Tuning a nanobody against a Cetobacterium winged helix-turn-helix regulator

The starting design was a nanobody (VHH) of 114 residues, modelled against a winged helix-turn-helix transcriptional regulator from Cetobacterium, or possibly one domain of it.

Target sequence: MKIREKYTCPLELAYDILKGKWKMVILYQIHWRGKASLSELENDIVGINQKMLLQHLKELMKFGFVEKYNYEGYPLRVEYFLTENRGKKVVKVLEMMQDIGKEILDEIEK

Starting nanobody: DVQLQESGGGLVQAGGSLRLSCAASGSISRFNFMGWWRQAPGKEREFVARITKKGDTALADSVKGRFTISIDSAENTLALQMNRLKPEDTAVYYCFAFRRYPYWGQGTQVTVSS

Backbone model:
Amino acid sequence: MKIREKYTCPLELAYDILKGKWKMVILYQIHWRGKASLSELENDIVGINQKMLLQHLKELMKFGFVEKYNYEGYPLRVEYFLTENRGKKVVKVLEMMQDIGKEILDEIEK
Amino acid sequence: DVQLQESGGGLVQAGGSLRLSCAASGSISRFNFMGWWRQAPGKEREFVARITKKGDTALADSVKGRFTISIDSAENTLALQMNRLKPEDTAVYYCFAFRRYPYWGQGTQVTVSS
Repeated sequence: MKIREKYTCPLELAYDILKGKWKMVILYQIHWRGKASLSELENDIVGINQKMLLQHLKELMKFGFVEKYNYEGYPLRVEYFLTENRGKKVVKVLEMMQDIGKEILDEIEK
Repeated sequence: DVQLQESGGGLVQAGGSLRLSCAASGSISRFNFMGWWRQAPGKEREFVARITKKGDTALADSVKGRFTISIDSAENTLALQMNRLKPEDTAVYYCFAFRRYPYWGQGTQVTVSS
């Protein structure tokens, strides 16, 4: 992802990092699972494939939202979890967004 | 509509065991995963354990080897077996179930005395 040369507000940078179909859902899924393997995320996130999932996880790790743990031994196993500072902070934002979405969805579905 | 009801909390001496249960309205098979979060006084809620439809489990590092999470399909319940309890495990334990977003129980108090 390219960072824009100029922003009106830092909110726009946060949006640029988190926008798209899956980044917010990836964070939310890791949060509620506590930690997650690649296959768990791929199986439960509609429409994502492993290549896209890895690209998003790499970007989310770059910006400090996600970390990974490499288990020793065979077969090689990696699990992803949210960081204590920025990862926890973003979940509070996502919970508020989910609450708003649920309210609107409830009104539509009646 | 999802309703979750915890039971099995209480007071126990350090080193003891408790088994928490969570009963759900409707079939629990509709959830992607279910689990437990806990909140100690003055602290934020923290992840304890979850189990998926396929039976894959994850536990917080602080409880690995001591806690076991399971689903009883016949009783339509989620369970948390807590062994070798420590005073640090004292918290309100919340059952949760996840499909698109979390559903929460009311919580059950677990108190571990030294």

Residues are numbered sequentially along each chain, without an antibody numbering scheme. Every structure and binding outcome here was computed, and nothing was measured.

The nanobody sat across a helical stretch of the target and the adjoining loop. Its F33 in CDR1, F98 and P102 in CDR3, and framework W37 and W104 surrounded target W32. Its CDR2 faced target R33, K35 and E40.

The first round combined F33S and D56N. Binder F33 had packed against target W32 and R33, while D56 in CDR2 lay near the like charge of target E40. The pair was predicted to be strongly unfavorable for binding. No reliable pose emerged. Losing the aromatic ring is a plausible cause, but the two mutations were not separated.

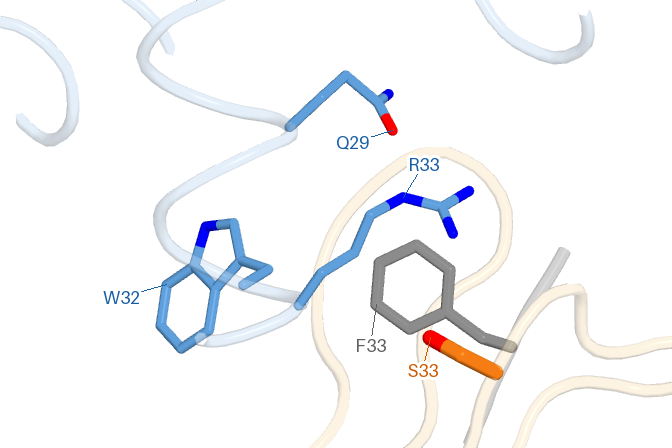
F33S beside target Q29, W32 and R33, with the old side chain in gray, the new one in orange and target residues in blue. Throughout, dashed lines are the polar contacts of just the one model drawn; some don't hold up in repeat predictions, and the text doesn't count them.

Round two tried P102Y, replacing a proline that rested on target W32. The variant probably bound far worse, according to the prediction. The tyrosine touched target Y28 and W32 and hydrogen-bonded to Q29, but binder F98 lost its packing on those same aromatics, and binder Y101 left target Q98. The larger ring seems to have displaced its neighbors.

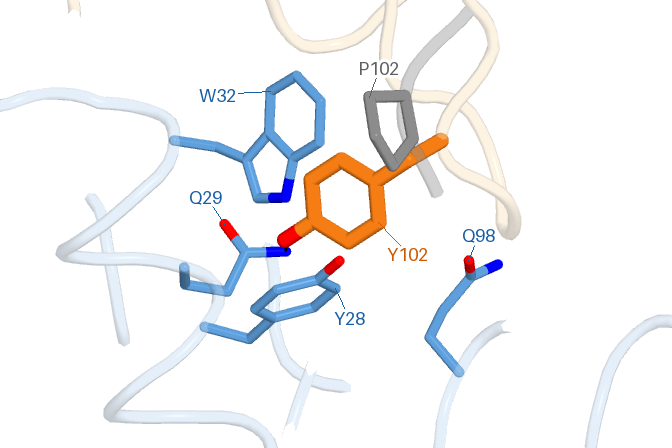
P102Y with target Y28, Q29, W32 and Q98.

Round three paired K54Q with D56R in CDR2. The lysine had grazed target N43, and the aspartate sat near target E40. Incorporating both was expected to leave affinity about the same. Binder Q54 made no lasting contact, while R56 packed against target E40 and formed a salt bridge with it. A bridge from binder R45 to target E95 disappeared, perhaps offsetting the gain. The starting design remained the current lead.

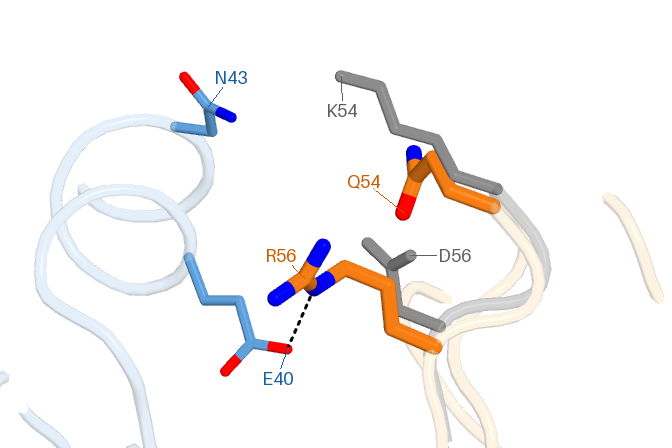
D56R and K54Q with target E40 and N43.

Round four made N32Q in CDR1, where the asparagine had packed on target D44. Predicted binding was enhanced, and the mutant became the current lead. The glutamine kept that packing and added hydrogen bonds to target Q29 and the backbone of D44, although binder R45 again lost its salt bridge. The extra methylene probably brought the amide within reach of both partners.

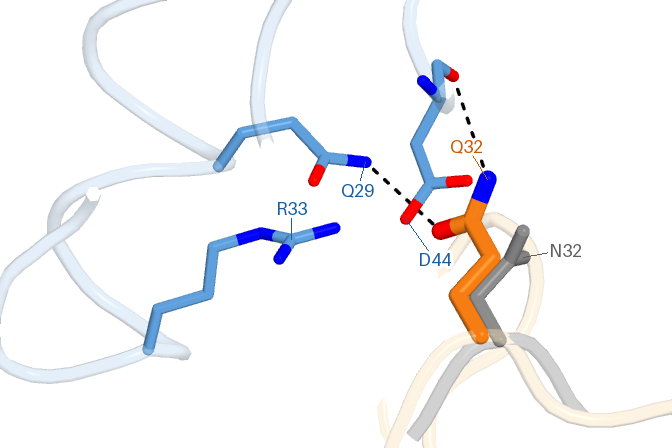
N32Q with target Q29, R33 and D44.

Round five combined Y101D and P102L in CDR3. The tyrosine had lain against target Q98 and K102, and the proline against target W32. The variant was modelled as about equal to the current lead and was not kept. The aspartate hydrogen-bonded to target Q98 and formed a salt bridge with K102, while the leucine still packed on target W32. Complementary charge again brought no net gain.

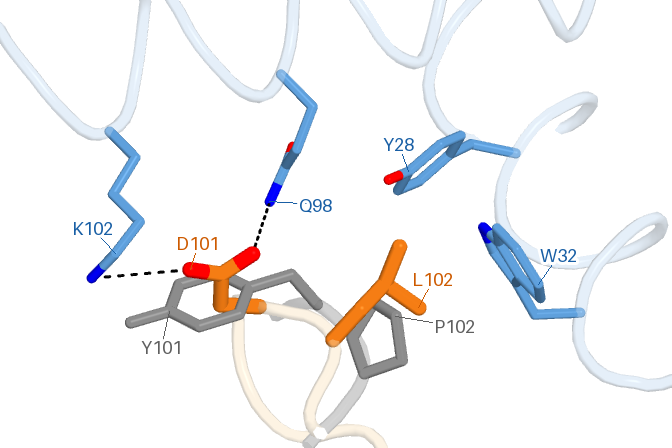
Y101D and P102L with target Y28, W32, Q98 and K102.

Round six introduced Y101G, removing the ring that lay on target Q98 and K102. This was computed to be favorable for binding and joined N32Q in the current lead. The glycine only brushed target Y28 and Q98, while binder L59 gained a backbone hydrogen bond to target K35. The local contacts do not explain the gain, though a more flexible CDR3 may have let the nanobody settle better.

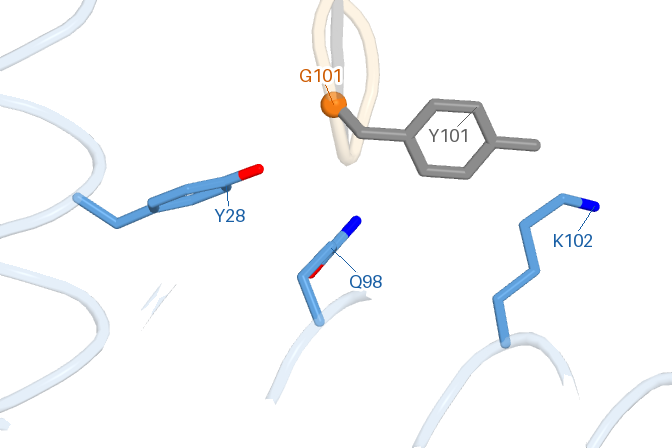
Y101G with target Y28, Q98 and K102.

Round seven changed CDR2 with A58D and L59W. The alanine had packed on target K35, and the leucine's backbone had hydrogen-bonded to it. The model suggested that this variant bound much more weakly. Binder D58 still touched target K35 but approached the like charge of E79, and binder W59 lost the hydrogen bond. Charge repulsion, added bulk or both could have been responsible.

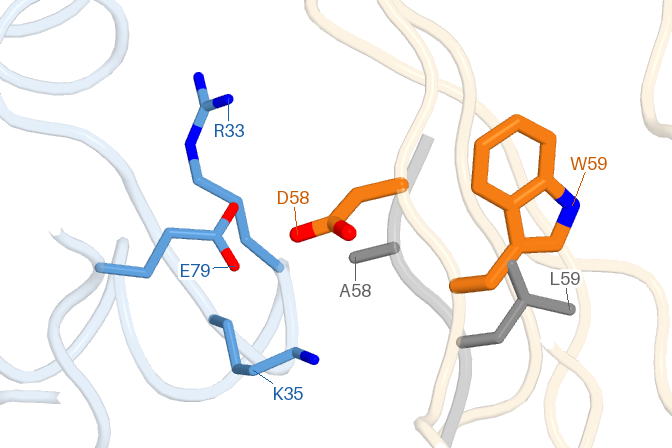
A58D and L59W with target R33, K35 and E79.

Round eight tested F98Y, at the CDR3 ring that packed on target Y28 and W32. Adding the hydroxyl was not predicted to alter affinity appreciably, and the current lead stood. The tyrosine kept both contacts, which probably explains the tolerance. Binder L59 lost its backbone hydrogen bond without evident cost.

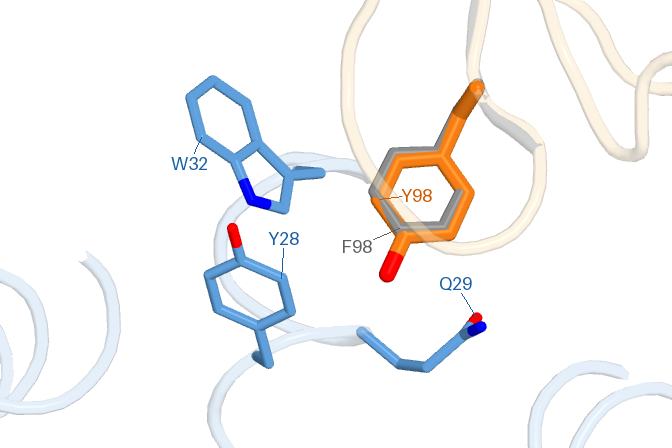
F98Y with target Y28, Q29 and W32.

Round nine joined Q32R and F33L in CDR1. The glutamine had bridged target Q29 and D44, and the phenylalanine had covered target W32 and R33. Modelled binding was diminished. The leucine kept both partners, but the arginine retained only the hydrogen bond to the backbone of target D44. Either the lost glutamine contacts or the smaller side chain next door could account for the drop.

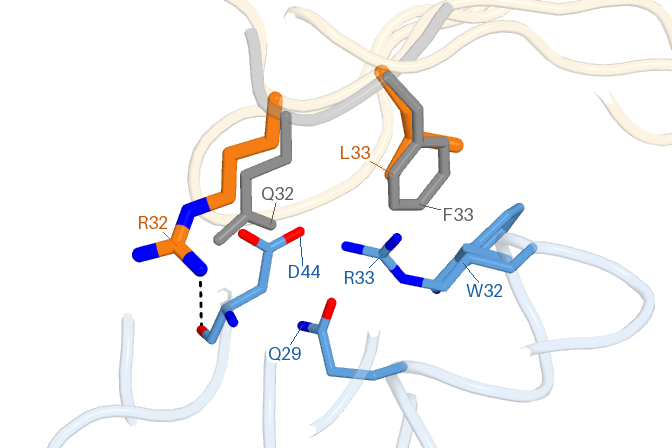
F33L and Q32R with target Q29, W32, R33 and D44.

Round ten made R50L in CDR2. Despite their like charges, this arginine had packed on target R33. It also hydrogen-bonded to the backbone of target R33 and K35 and formed a salt bridge with E40. The variant was predicted to be a far weaker binder than the current lead. It had no dependable pose, presumably because leucine can supply none of those polar interactions.

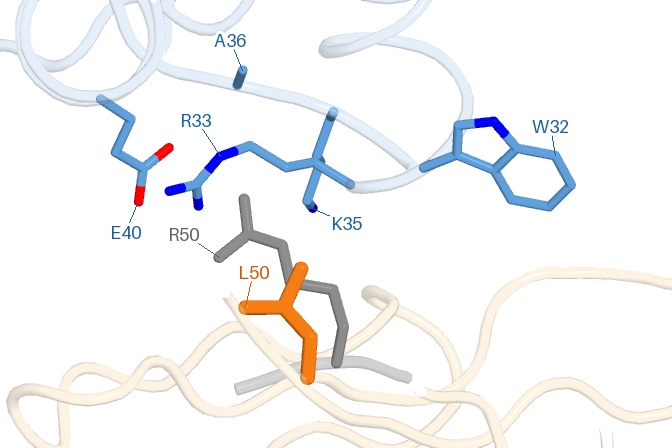
R50L with target W32, R33, K35, A36 and E40.

Round eleven used F98A to remove the ring lying on target Y28 and W32. The mutation was computed to be highly unfavorable. The alanine made no stable contact, and hydrogen bonds from binder Q32, L59 and R100 vanished, although binder E44 gained a salt bridge to target K92. Such scattered changes suggest that the ring helped position the whole nanobody.

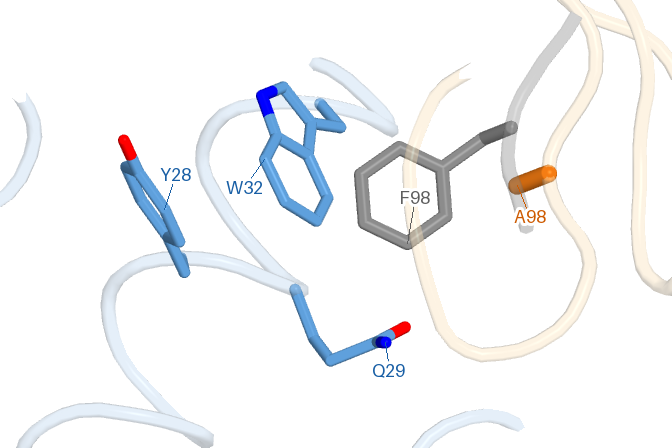
F98A with target Y28, Q29 and W32.

Round twelve combined K54Q with F96L in CDR3. The lysine had lightly touched target N43, and the phenylalanine had packed on target W32. This variant probably bound better, by the model's estimate, and both mutations entered the current lead. Binder Q54 had no persistent contact, L96 still packed on target W32, and binder R50 was no longer close to the like charge of target R33. A smaller side chain may have eased crowding around the tryptophan, but neither mutation was tested alone.

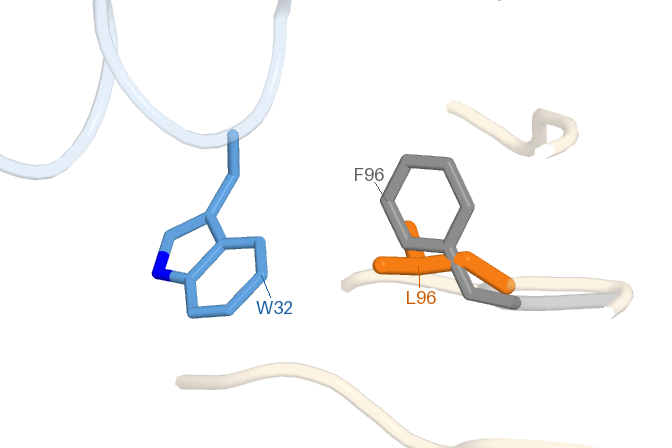
F96L with target W32.

Round thirteen repeated R50L on the updated lead, where the arginine still held target E40 and the backbone of R33 and K35. Incorporating it was expected to reduce affinity sharply. Again the pose was uncertain, suggesting that the newer mutations could not replace this polar anchor.

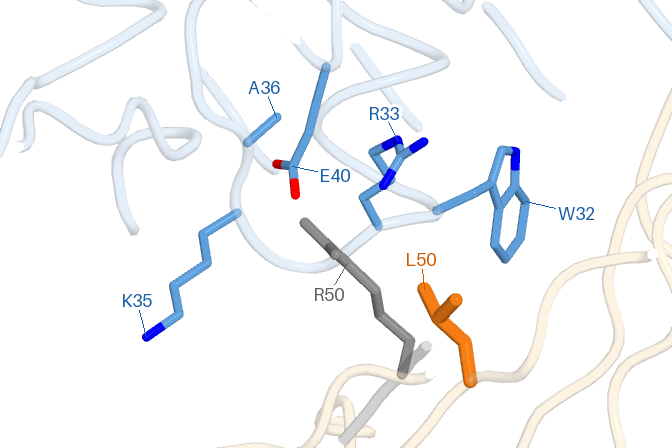
R50L in the updated lead, with target W32, R33, K35, A36 and E40.

Round fourteen tried F33V, at the CDR1 ring spanning target W32 and R33. The mutant showed diminished binding in the prediction. Valine touched only target R33 and was probably too short to reach the tryptophan.

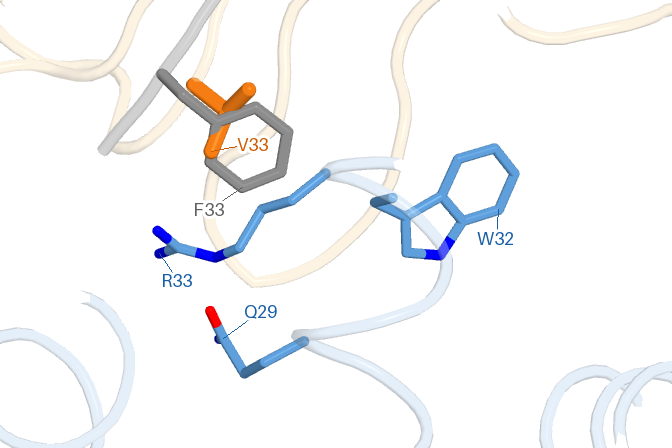
F33V with target Q29, W32 and R33.

Round fifteen made F98L, exchanging the ring on target Y28 and W32 for an aliphatic side chain. The variant was modelled as a much weaker binder than the current lead. Leucine kept target W32 but lost Y28. Binder L59 and D61 also lost their hydrogen bond and salt bridge to target K35, while binder E44 paired with target K92. Since tyrosine was tolerated and alanine was not, the position appears to need an aromatic ring's reach.

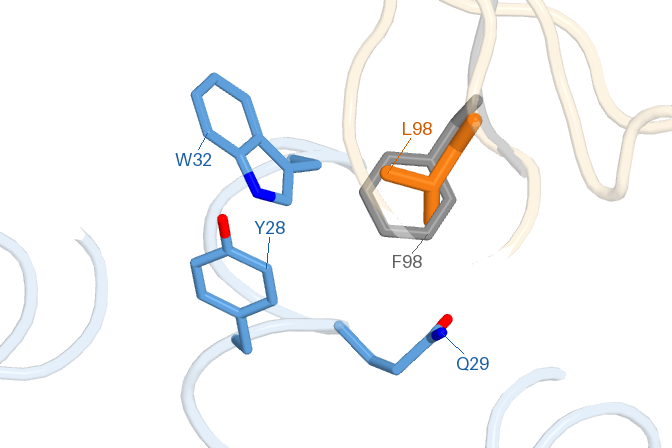
F98L with target Y28, Q29 and W32.

Round sixteen paired F33L with R100K in CDR3. The phenylalanine had packed on target W32 and R33, and the arginine's backbone had hydrogen-bonded to target Q98. The combination was predicted to be unfavorable for binding. The lysine kept the backbone bond, but the leucine touched only target R33. Binder Q32 lost both hydrogen bonds, and binder E44 again bridged to target K92. Loosened CDR1 packing is a reasonable inference, though R100K may have contributed.

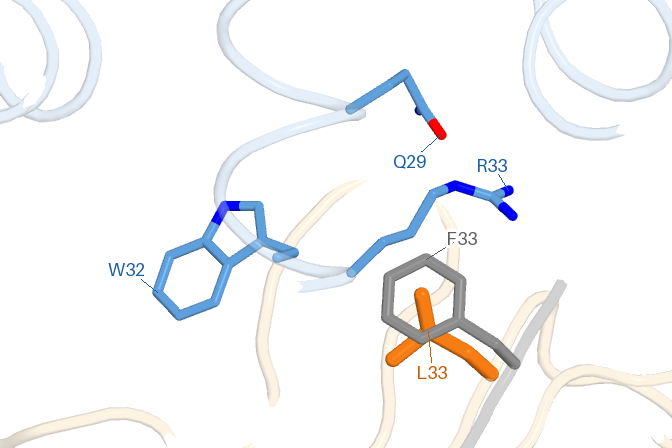
F33L with target Q29, W32 and R33.

The best design was the lead from round twelve, carrying N32Q, K54Q, F96L and Y101G. It was predicted to bind far better than the starting design, with a confidently modelled interface.

Final nanobody: DVQLQESGGGLVQAGGSLRLSCAASGSISRFQFMGWWRQAPGKEREFVARITKQGDTALADSVKGRFTISIDSAENTLALQMNRLKPEDTAVYYCLAFRRGPYWGQGTQVTVSS

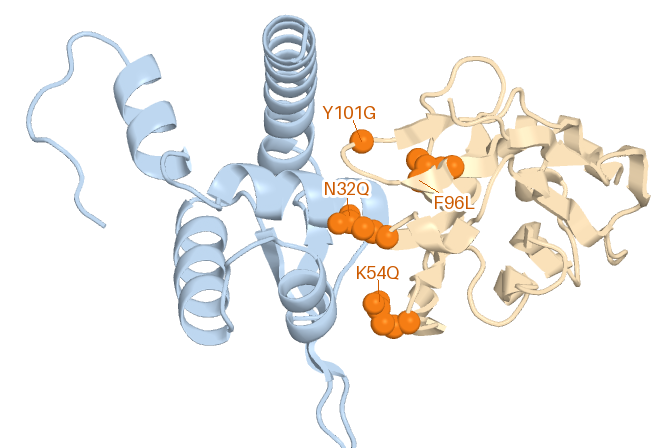
The final complex, with the target in pale blue, the binder in pale orange and side chains that differ from the start as orange spheres.

For this target, the predictions favor a hydrophobic enclosure around its W32, built from binder F33, W37, L96, F98, P102 and W104. Binder position 98 prefers phenylalanine or tyrosine, which also reach target Y28, and position 33 does best with phenylalanine. On the polar side, they favor arginine at binder position 50 to hold target E40 and the backbone of R33 and K35, and glutamine at position 32 to link target Q29 and D44. Binder position 101 does well with glycine.

The predictions argue against shrinking binder F33 or F98, replacing R50 with leucine, crowding position 102 with tyrosine, or combining an acid at 58 with a bulky ring at 59. Variants that added salt bridges at binder positions 56 or 101 showed no net computed benefit, so preserving the central packing and hydrogen bonds comes first.